The target is the phosphocarrier protein HPr from Clostridia.

Target sequence: MLNKKFTIISAEGLHLRTAGILANELCKYDCDSEILYKGDMINAKSLLNIMAACIKCGDEIELQCNGIDEKEAIEKAEKLIASDFNVD

Starting minibinder sequence: PSMAEELRELLEVFGVEPGSPRFRRIVEAGLRGDSRAIRRLLPDAAPILARDIVEIVRMARAEAEANQ

The predicted pose of the binder on its target:
């Protein structure tokens, strides 16, 4: 199991577009993926669950990945967040 | 930004142009609850995302109607 903290820098936070990009990418990995945010465990593979958490710009989250490809999943999430979800 | 605008931006990530026939088919499929049609129209989207898009299309419609 790997845990990593990220600060969300996107002006929209983790809302529809950014949550959709993150959730869809994490779905490509076999590991369990959860976000810890303000004491809640959120399914990081669900756009609706992430959006409902109302994660704002400037907030810190902790991504927890547990499975055979947990390292790859965390590394992909890191690249997405660092690029401000720029997938061009 | 409205949910309709955010949905448009998300679908552009998957190569769907706003106002295109493919865009309109996704919206129509979402309004009728047809996540299998959305999976065919968005082959790069995970199955759970296709189901979530159904709900987002319906929420965007409801938001637009509330703002009339």
């Amino acid at each position: 199991m790997l845990n990593k903290k990220f600060t969300i820098i996107s002006a929209e936070g983790l809302h529809l577009r950014t949550a959709g990009i993150l959730a869809n990418e994490l779905c490509k990995y076999d590991c369990d993926s959860e976000i810890l945010y303000k004491g809640d465990m959120i399914n990081a593979k669900s756009l609706l669950n992430i959006m409902a958490a109302c994660i704002k710009c400037g907030d810190e989250i902790e991504l927890q990945c547990n499975g055979i490809d947990e390292k790859e999943a965390i590394e992909k999430a890191e690249k997405l967040i660092a690029s401000d979800f720029n997938v061009d | 930004p409205s949910m309709a605008e955010e949905l448009r931006e998300l679908l552009e990530v998957f190569g769907v142009e706003p106002g295109s026939p493919r865009f309109r088919r996704i919206v129509e499929a979402g309004l009728r609850g047809d996540s299998r049609a959305i999976r065919r129209l968005l082959p790069d989207a995970a199955p759970i995302l296709a189901r979530d898009i159904v709900e987002i299309v319906r929420m965007a419609r409801a938001e637009a109607e509330a703002n009339q």

Every structure and every effect on binding described here is a computer prediction, not a measurement.

## Variant 1: I56F

Would the binder's I56F variant be a stronger or a weaker candidate for binding the target?

Prediction: Weaker, it seems. In the starting design, our first incumbent, I56 sits on helix 4 against the target's L16, L47 and L48. Phenylalanine keeps L16 and reaches M51 but leaves the other leucines, while binder I48 slips off target S46. A flat ring probably fits this hydrophobic patch less well than a compact, branched side chain.

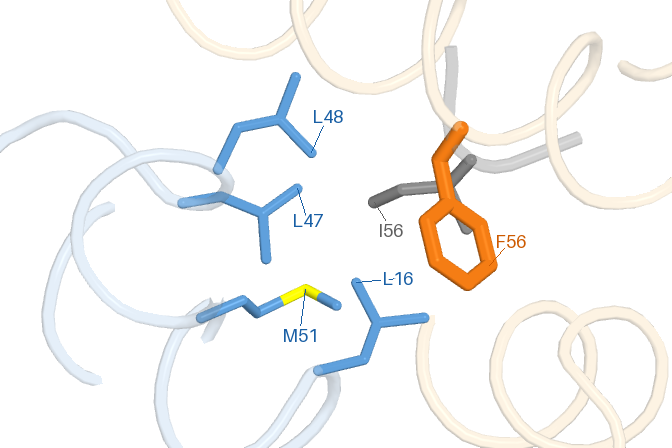
I56F, with the old side chain in gray, the new one in orange, and target L16, L47, L48 and M51 in blue. Dashes in these pictures mark polar contacts in a single prediction; the discussion ignores those that don't recur across predictions.

## Variant 2: D52E

Is the expected effect of D52E on affinity enhancing, neutral or detrimental?

Prediction: Strongly enhancing. Binder D52, on helix 4, already touches target L47 and L48 and hydrogen-bonds to their backbone. Glutamate keeps all of this, and also packs against and hydrogen-bonds to target S46. Its extra methylene likely lets the carboxylate serve both the serine and the backbone NH groups. Elsewhere, binder V13 trades target V87 for R17. This variant becomes the incumbent.

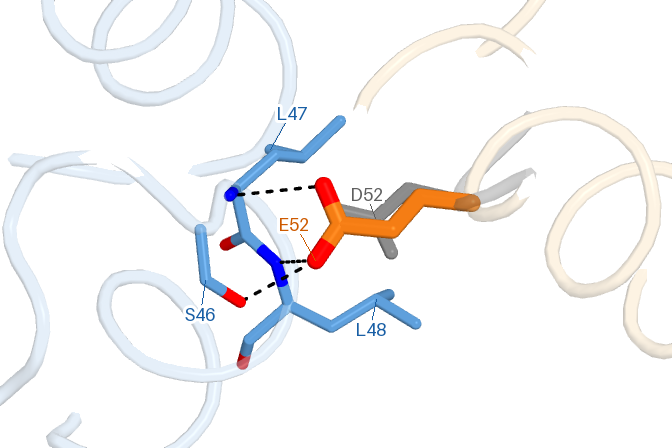
D52E beside target S46, L47 and L48.

## Variant 3: F14P and E52D

Do F14P and E52D together reduce the binder's predicted affinity?

Prediction: Yes, it seems to fall sharply. The model cannot place this variant reliably, so there are no new contacts to read. Binder F14, on helix 1, had rested against target N24, and proline both removes that ring and tends to disrupt helices. E52D undoes the previous gain. Either could hurt, and their shares cannot be separated.

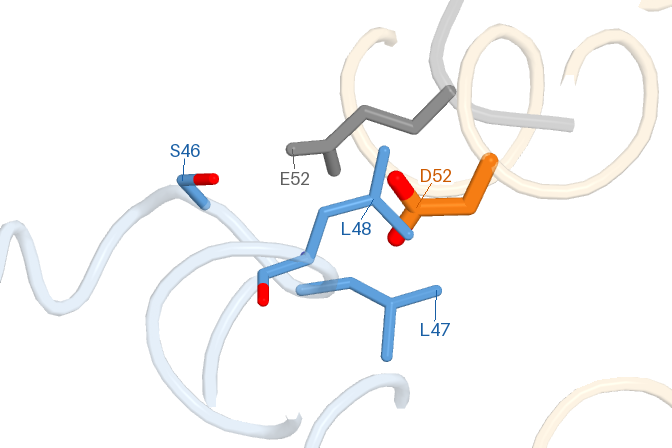
E52D near target S46, L47 and L48, with the variant overlaid on the incumbent's pose.

## Variant 4: A46S

Should we expect A46S to leave binding intact, or change it?

Prediction: Change it, much for the worse. Binder A46 lies in a loop, touching target C27 and hydrogen-bonding to target N24 through its backbone. Serine keeps both and adds another hydrogen bond to N24, while binder I48 gains target C27 and loses S46. The new bond may not repay the cost of pulling a hydroxyl out of water.

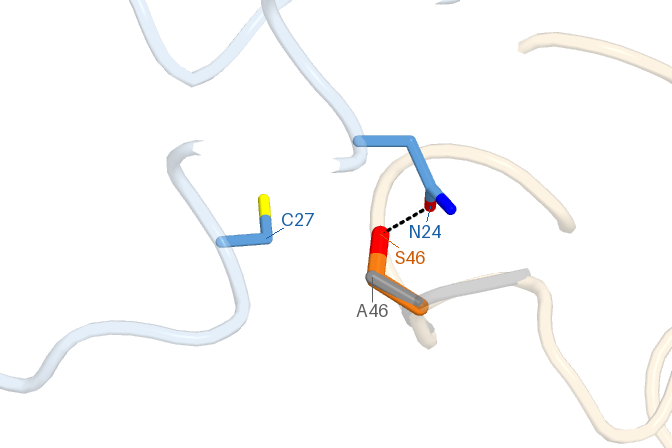
A46S beside target N24 and C27.

## Variant 5: F14H

Does F14H raise, lower or preserve modelled binding?

Prediction: It lowers it substantially. Binder F14 lies against target N24, which the smaller, more polar histidine only grazes. Contacts also vanish on helix 4, between binder L49 and target L47 and between binder I56 and target L48. That spread suggests phenylalanine helps seat the binder as a whole.

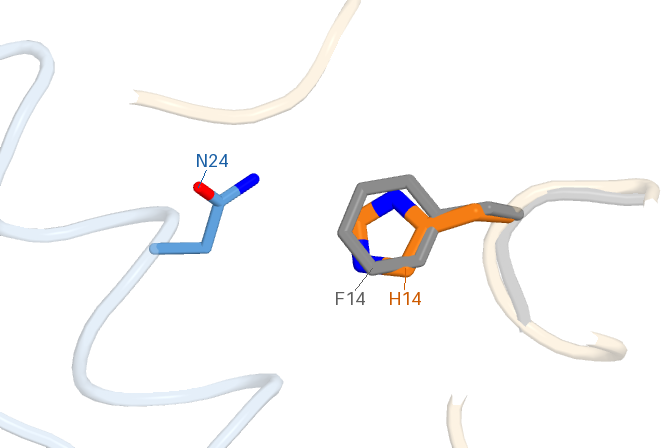
F14H next to target N24.

## Variant 6: V13L

If we swap in V13L, is the binder expected to hold the target any differently?

Prediction: Yes, it seems to lose much of its hold. Valine and leucine at this helix 1 position both touch target R17 and I21. The losses come farther away, where binder L49 leaves target N24 and binder I56 leaves target L47. The longer side chain may act as a wedge that shifts the binder.

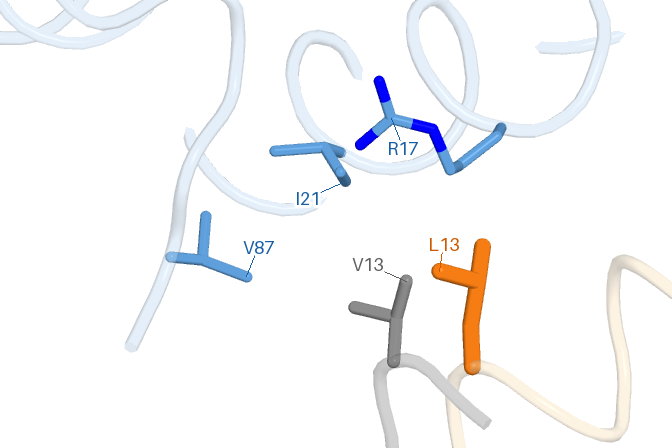
V13L with target R17, I21 and V87.

## Variant 7: L10S and L49Q

Would L10S with L49Q make a stronger or a weaker candidate?

Prediction: Far weaker, it seems. In the incumbent, L10 on helix 1 meets target L16, and L49 on helix 4 meets target N24 and L47. With both made polar, no dependable binding arrangement emerges. Lost hydrophobic packing is the likely cause, though neither mutation is tested alone.

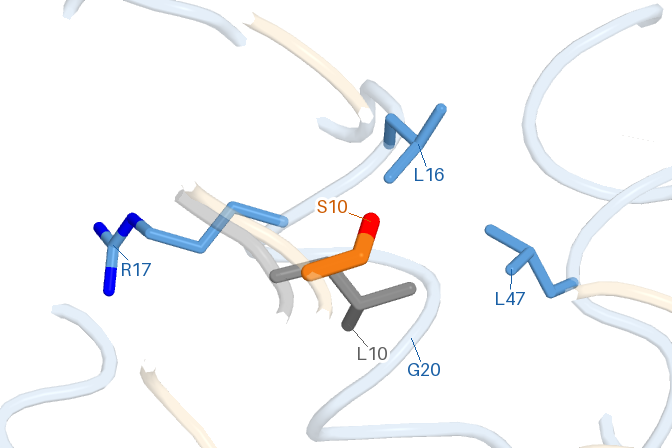
L10S near target L16, R17, G20 and L47, with the variant overlaid on the incumbent's pose.

## Variant 8: I56R

How should we classify the predicted effect of I56R: enhancing, neutral or detrimental?

Prediction: Severely detrimental. Binder I56 nestles among target L16, L47 and L48, whereas the arginine variant has no trustworthy pose. Those leucine side chains offer nothing to pair with a charge, so burying one there is probably costly.

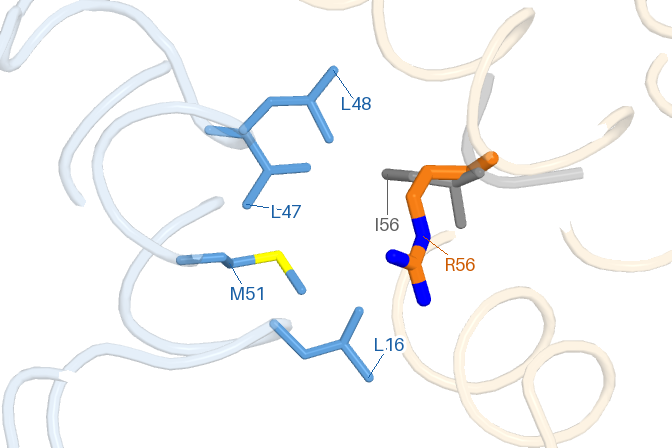
I56R with target L16, L47, L48 and M51.

## Variant 9: E6L and I48E

Does pairing E6L with I48E reduce modelled affinity?

Prediction: Yes, it seems to drop steeply. On helix 1, leucine gives up E6's hydrogen bond to target H15, keeps target L16 and adds M51. On helix 4, binder residue 48 moves from target S46 to C27. Binder E9 gains target L16, but L49 loses target L47 and I56 loses both L16 and L47. The loosened hydrophobic center may explain the result, without showing which mutation is responsible.

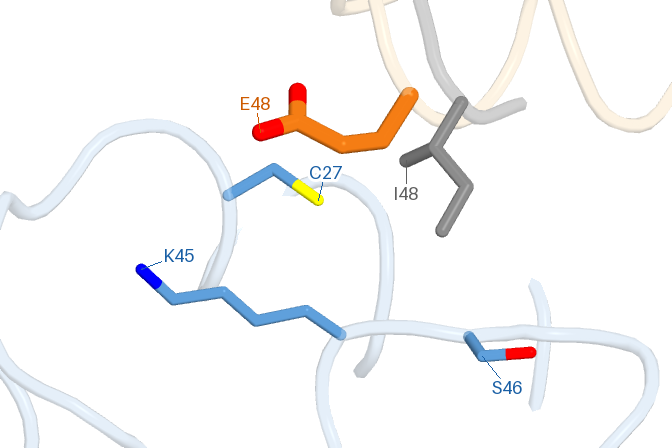
I48E with target C27, K45 and S46.

## Variant 10: L7E

Should we expect binding to survive L7E unchanged?

Prediction: No, it changes for the worse. Binder residue 7, on helix 1, only brushes target L16 as either leucine or glutamate, so the contacts do not explain the decline. The leucine may help support the binder's own fold.

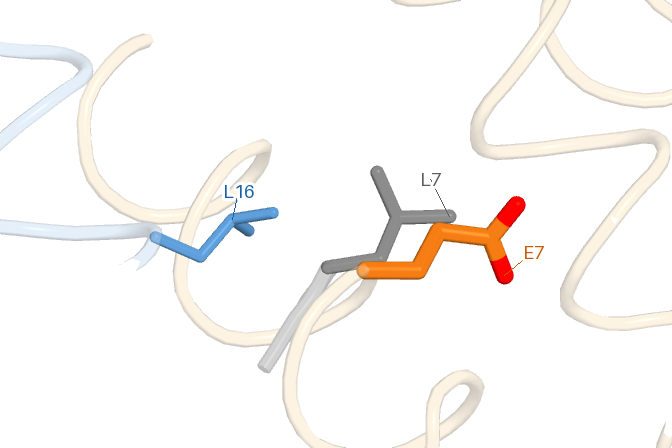
L7E near target L16.

## Variant 11: E6Q

Does E6Q raise, lower or preserve predicted binding?

Prediction: It raises it. Binder E6 hydrogen-bonds to target H15 and leans on L16. Glutamine still leans on L16 but bonds to its backbone instead, and binder E9 picks up target R17. Glutamate made that backbone bond in the starting design too, so the advantage may lie in having a neutral, polar group beside a hydrophobic residue. E6Q joins D52E in the incumbent.

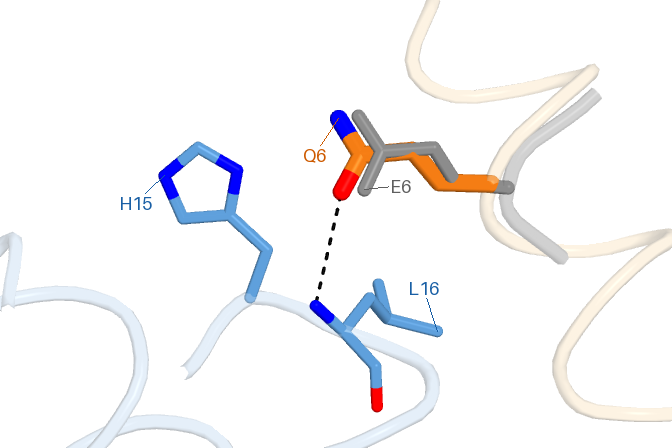
E6Q beside target H15 and L16.

## Variant 12: I48V and I56E

With I48V and I56E, does the modelled binder hold on any differently?

Prediction: Yes, its hold looks far weaker, and its position on the target becomes uncertain. I48V shortens the side chain that touched target S46, while I56E brings a charge to target L16, L47 and L48. After I56R, the charge is the natural suspect, but the valine's effect is not isolated.

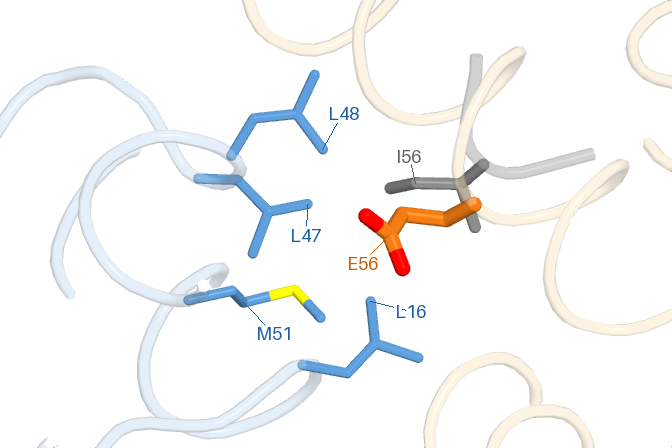
I56E with target L16, L47, L48 and M51.

## Variant 13: A46S

Would A46S make a stronger or a weaker candidate now that the incumbent carries Q6?

Prediction: Weaker, it seems. Serine again retains alanine's contacts with target N24 and C27 and adds a hydrogen bond to N24, and binder I48 again loses target S46. The repeat suggests that even a hydroxyl's worth of extra bulk disturbs this loop's fit.

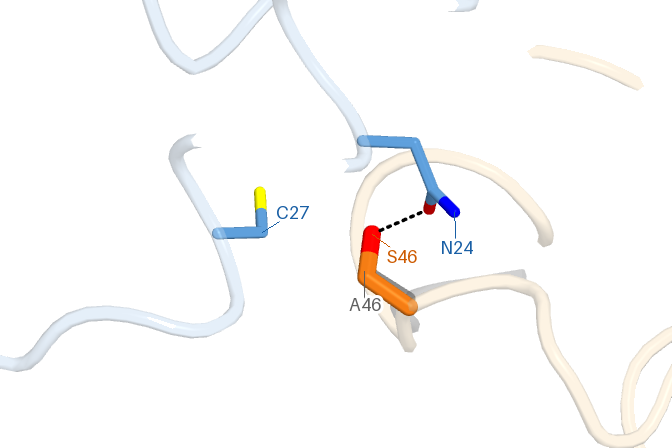
A46S on the newer incumbent, beside target N24 and C27.

## Variant 14: L7H

Is L7H predicted to be enhancing, neutral or detrimental for affinity?

Prediction: Highly detrimental. Like leucine, histidine at binder position 7 hardly reaches target L16, leaving no explanation in the contacts. Two different polar replacements have now fared worse, consistent with a role for L7 in holding helix 1 in place.

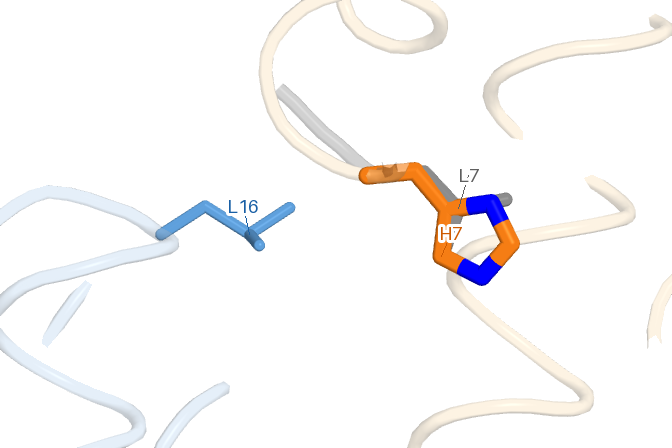
L7H near target L16.

## Variant 15: E52Q

Does E52Q reduce the expected affinity?

Prediction: Yes, it seems to decrease. At binder position 52, glutamine preserves the hydrogen bonds to target S46 and the L47 and L48 backbone, and loses only the packing against L47. Since the two side chains are about equally long, charge probably matters: a carboxylate is a stronger hydrogen-bond acceptor than an amide.

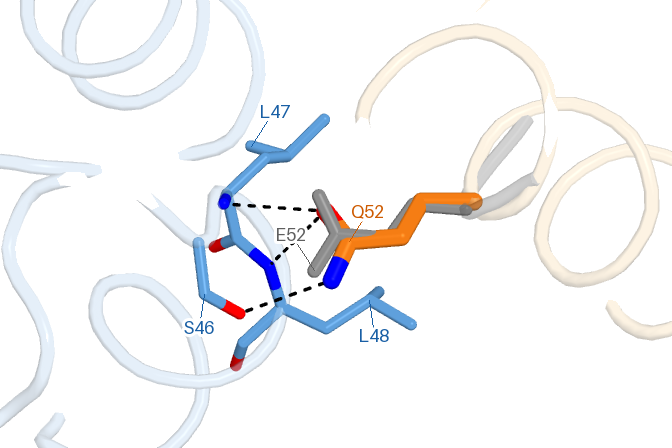
E52Q beside target S46, L47 and L48.

## Variant 16: V13Y and F14V

Should we expect V13Y with F14V to leave binding intact, or change it?

Prediction: Change it, greatly for the worse. Binder Y13 keeps target I21, leaves R17, reaches V87 and hydrogen-bonds to E25. V14 scarcely meets target N24, and binder D44 loses its backbone hydrogen bond to that residue.

Helix 1 gains other contacts: M3 touches target L16, Q6 bonds to target R17's backbone, and E9 forms a salt bridge with R17. These apparently cannot offset the looser fit around N24, though the blame cannot be divided between the mutations.

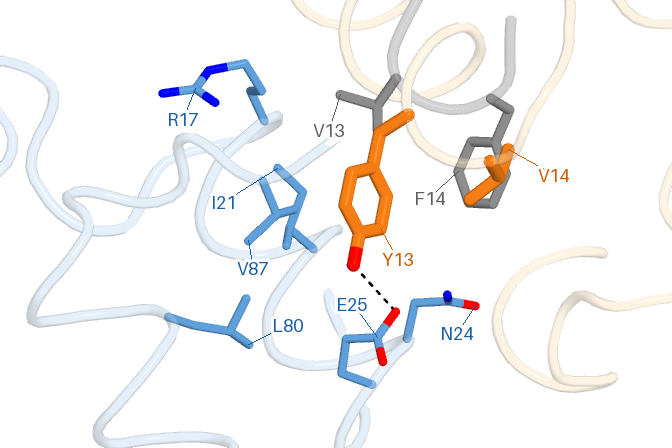
V13Y and F14V with target R17, I21, N24, E25, L80 and V87.

## Variant 17: L10F and E55V

Do L10F and E55V together raise, lower or preserve computed binding?

Prediction: They raise it. Where binder L10 touched only target L16, phenylalanine spans L16, R17, G20 and L47, plausibly using the room left by glycine's missing side chain. On helix 4, V55 touches target L48 as E55 did, but offers it an uncharged, hydrophobic partner. Either mutation or both may deserve the credit. Binder F14 loses target N24, so that contact appears dispensable here. Both mutations enter the incumbent.

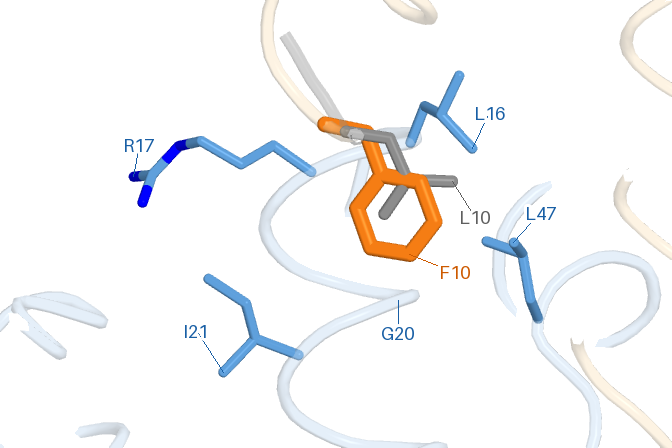
L10F with target L16, R17, G20, I21 and L47.

## What this target wants

The best design carries E6Q, L10F, D52E and E55V. It has a confidently modelled interface and is predicted to bind far better than the starting design.

Final sequence: PSMAEQLREFLEVFGVEPGSPRFRRIVEAGLRGDSRAIRRLLPDAAPILAREIVVIVRMARAEAEANQ

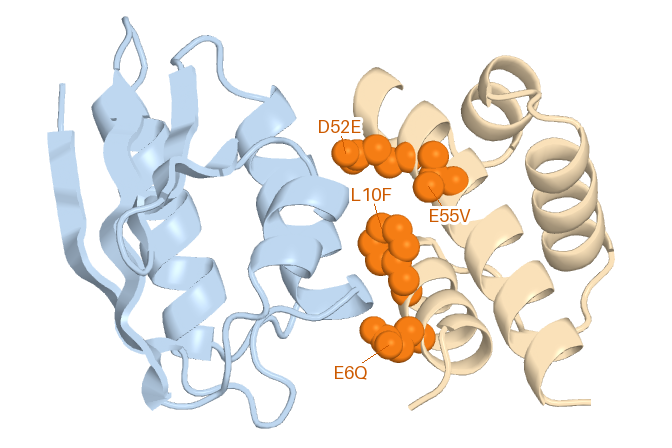
The final complex, with the target in pale blue, the binder in pale orange, and side chains that differ from the start as orange spheres.

The predictions favor hydrophobic cover over target L16, L47 and L48. Binder I56 touches that whole patch and does better than an aromatic or charged replacement. F10 and V55, supported only as a pair, extend the cover, while binder L49 rests against target A23 and N24.

They also favor well-placed polar groups. Binder position 52 does best as glutamate, with the reach and charge to engage target S46 and the backbone of L47 and L48. Position 6 prefers neutral glutamine to glutamate beside target L16.

Around the edges, the models favor keeping V13 compact against target R17 and I21, and A46 small against target N24 and C27, where the binder's loop bonds to N24 through its backbone. L7 and F14 look worth retaining despite little direct contact. The changes to avoid, by these predictions, are charge in the leucine patch, extra bulk at binder positions 13 and 46, polar replacements at 7 and 14, and new hydrogen bonds that come at the expense of existing packing.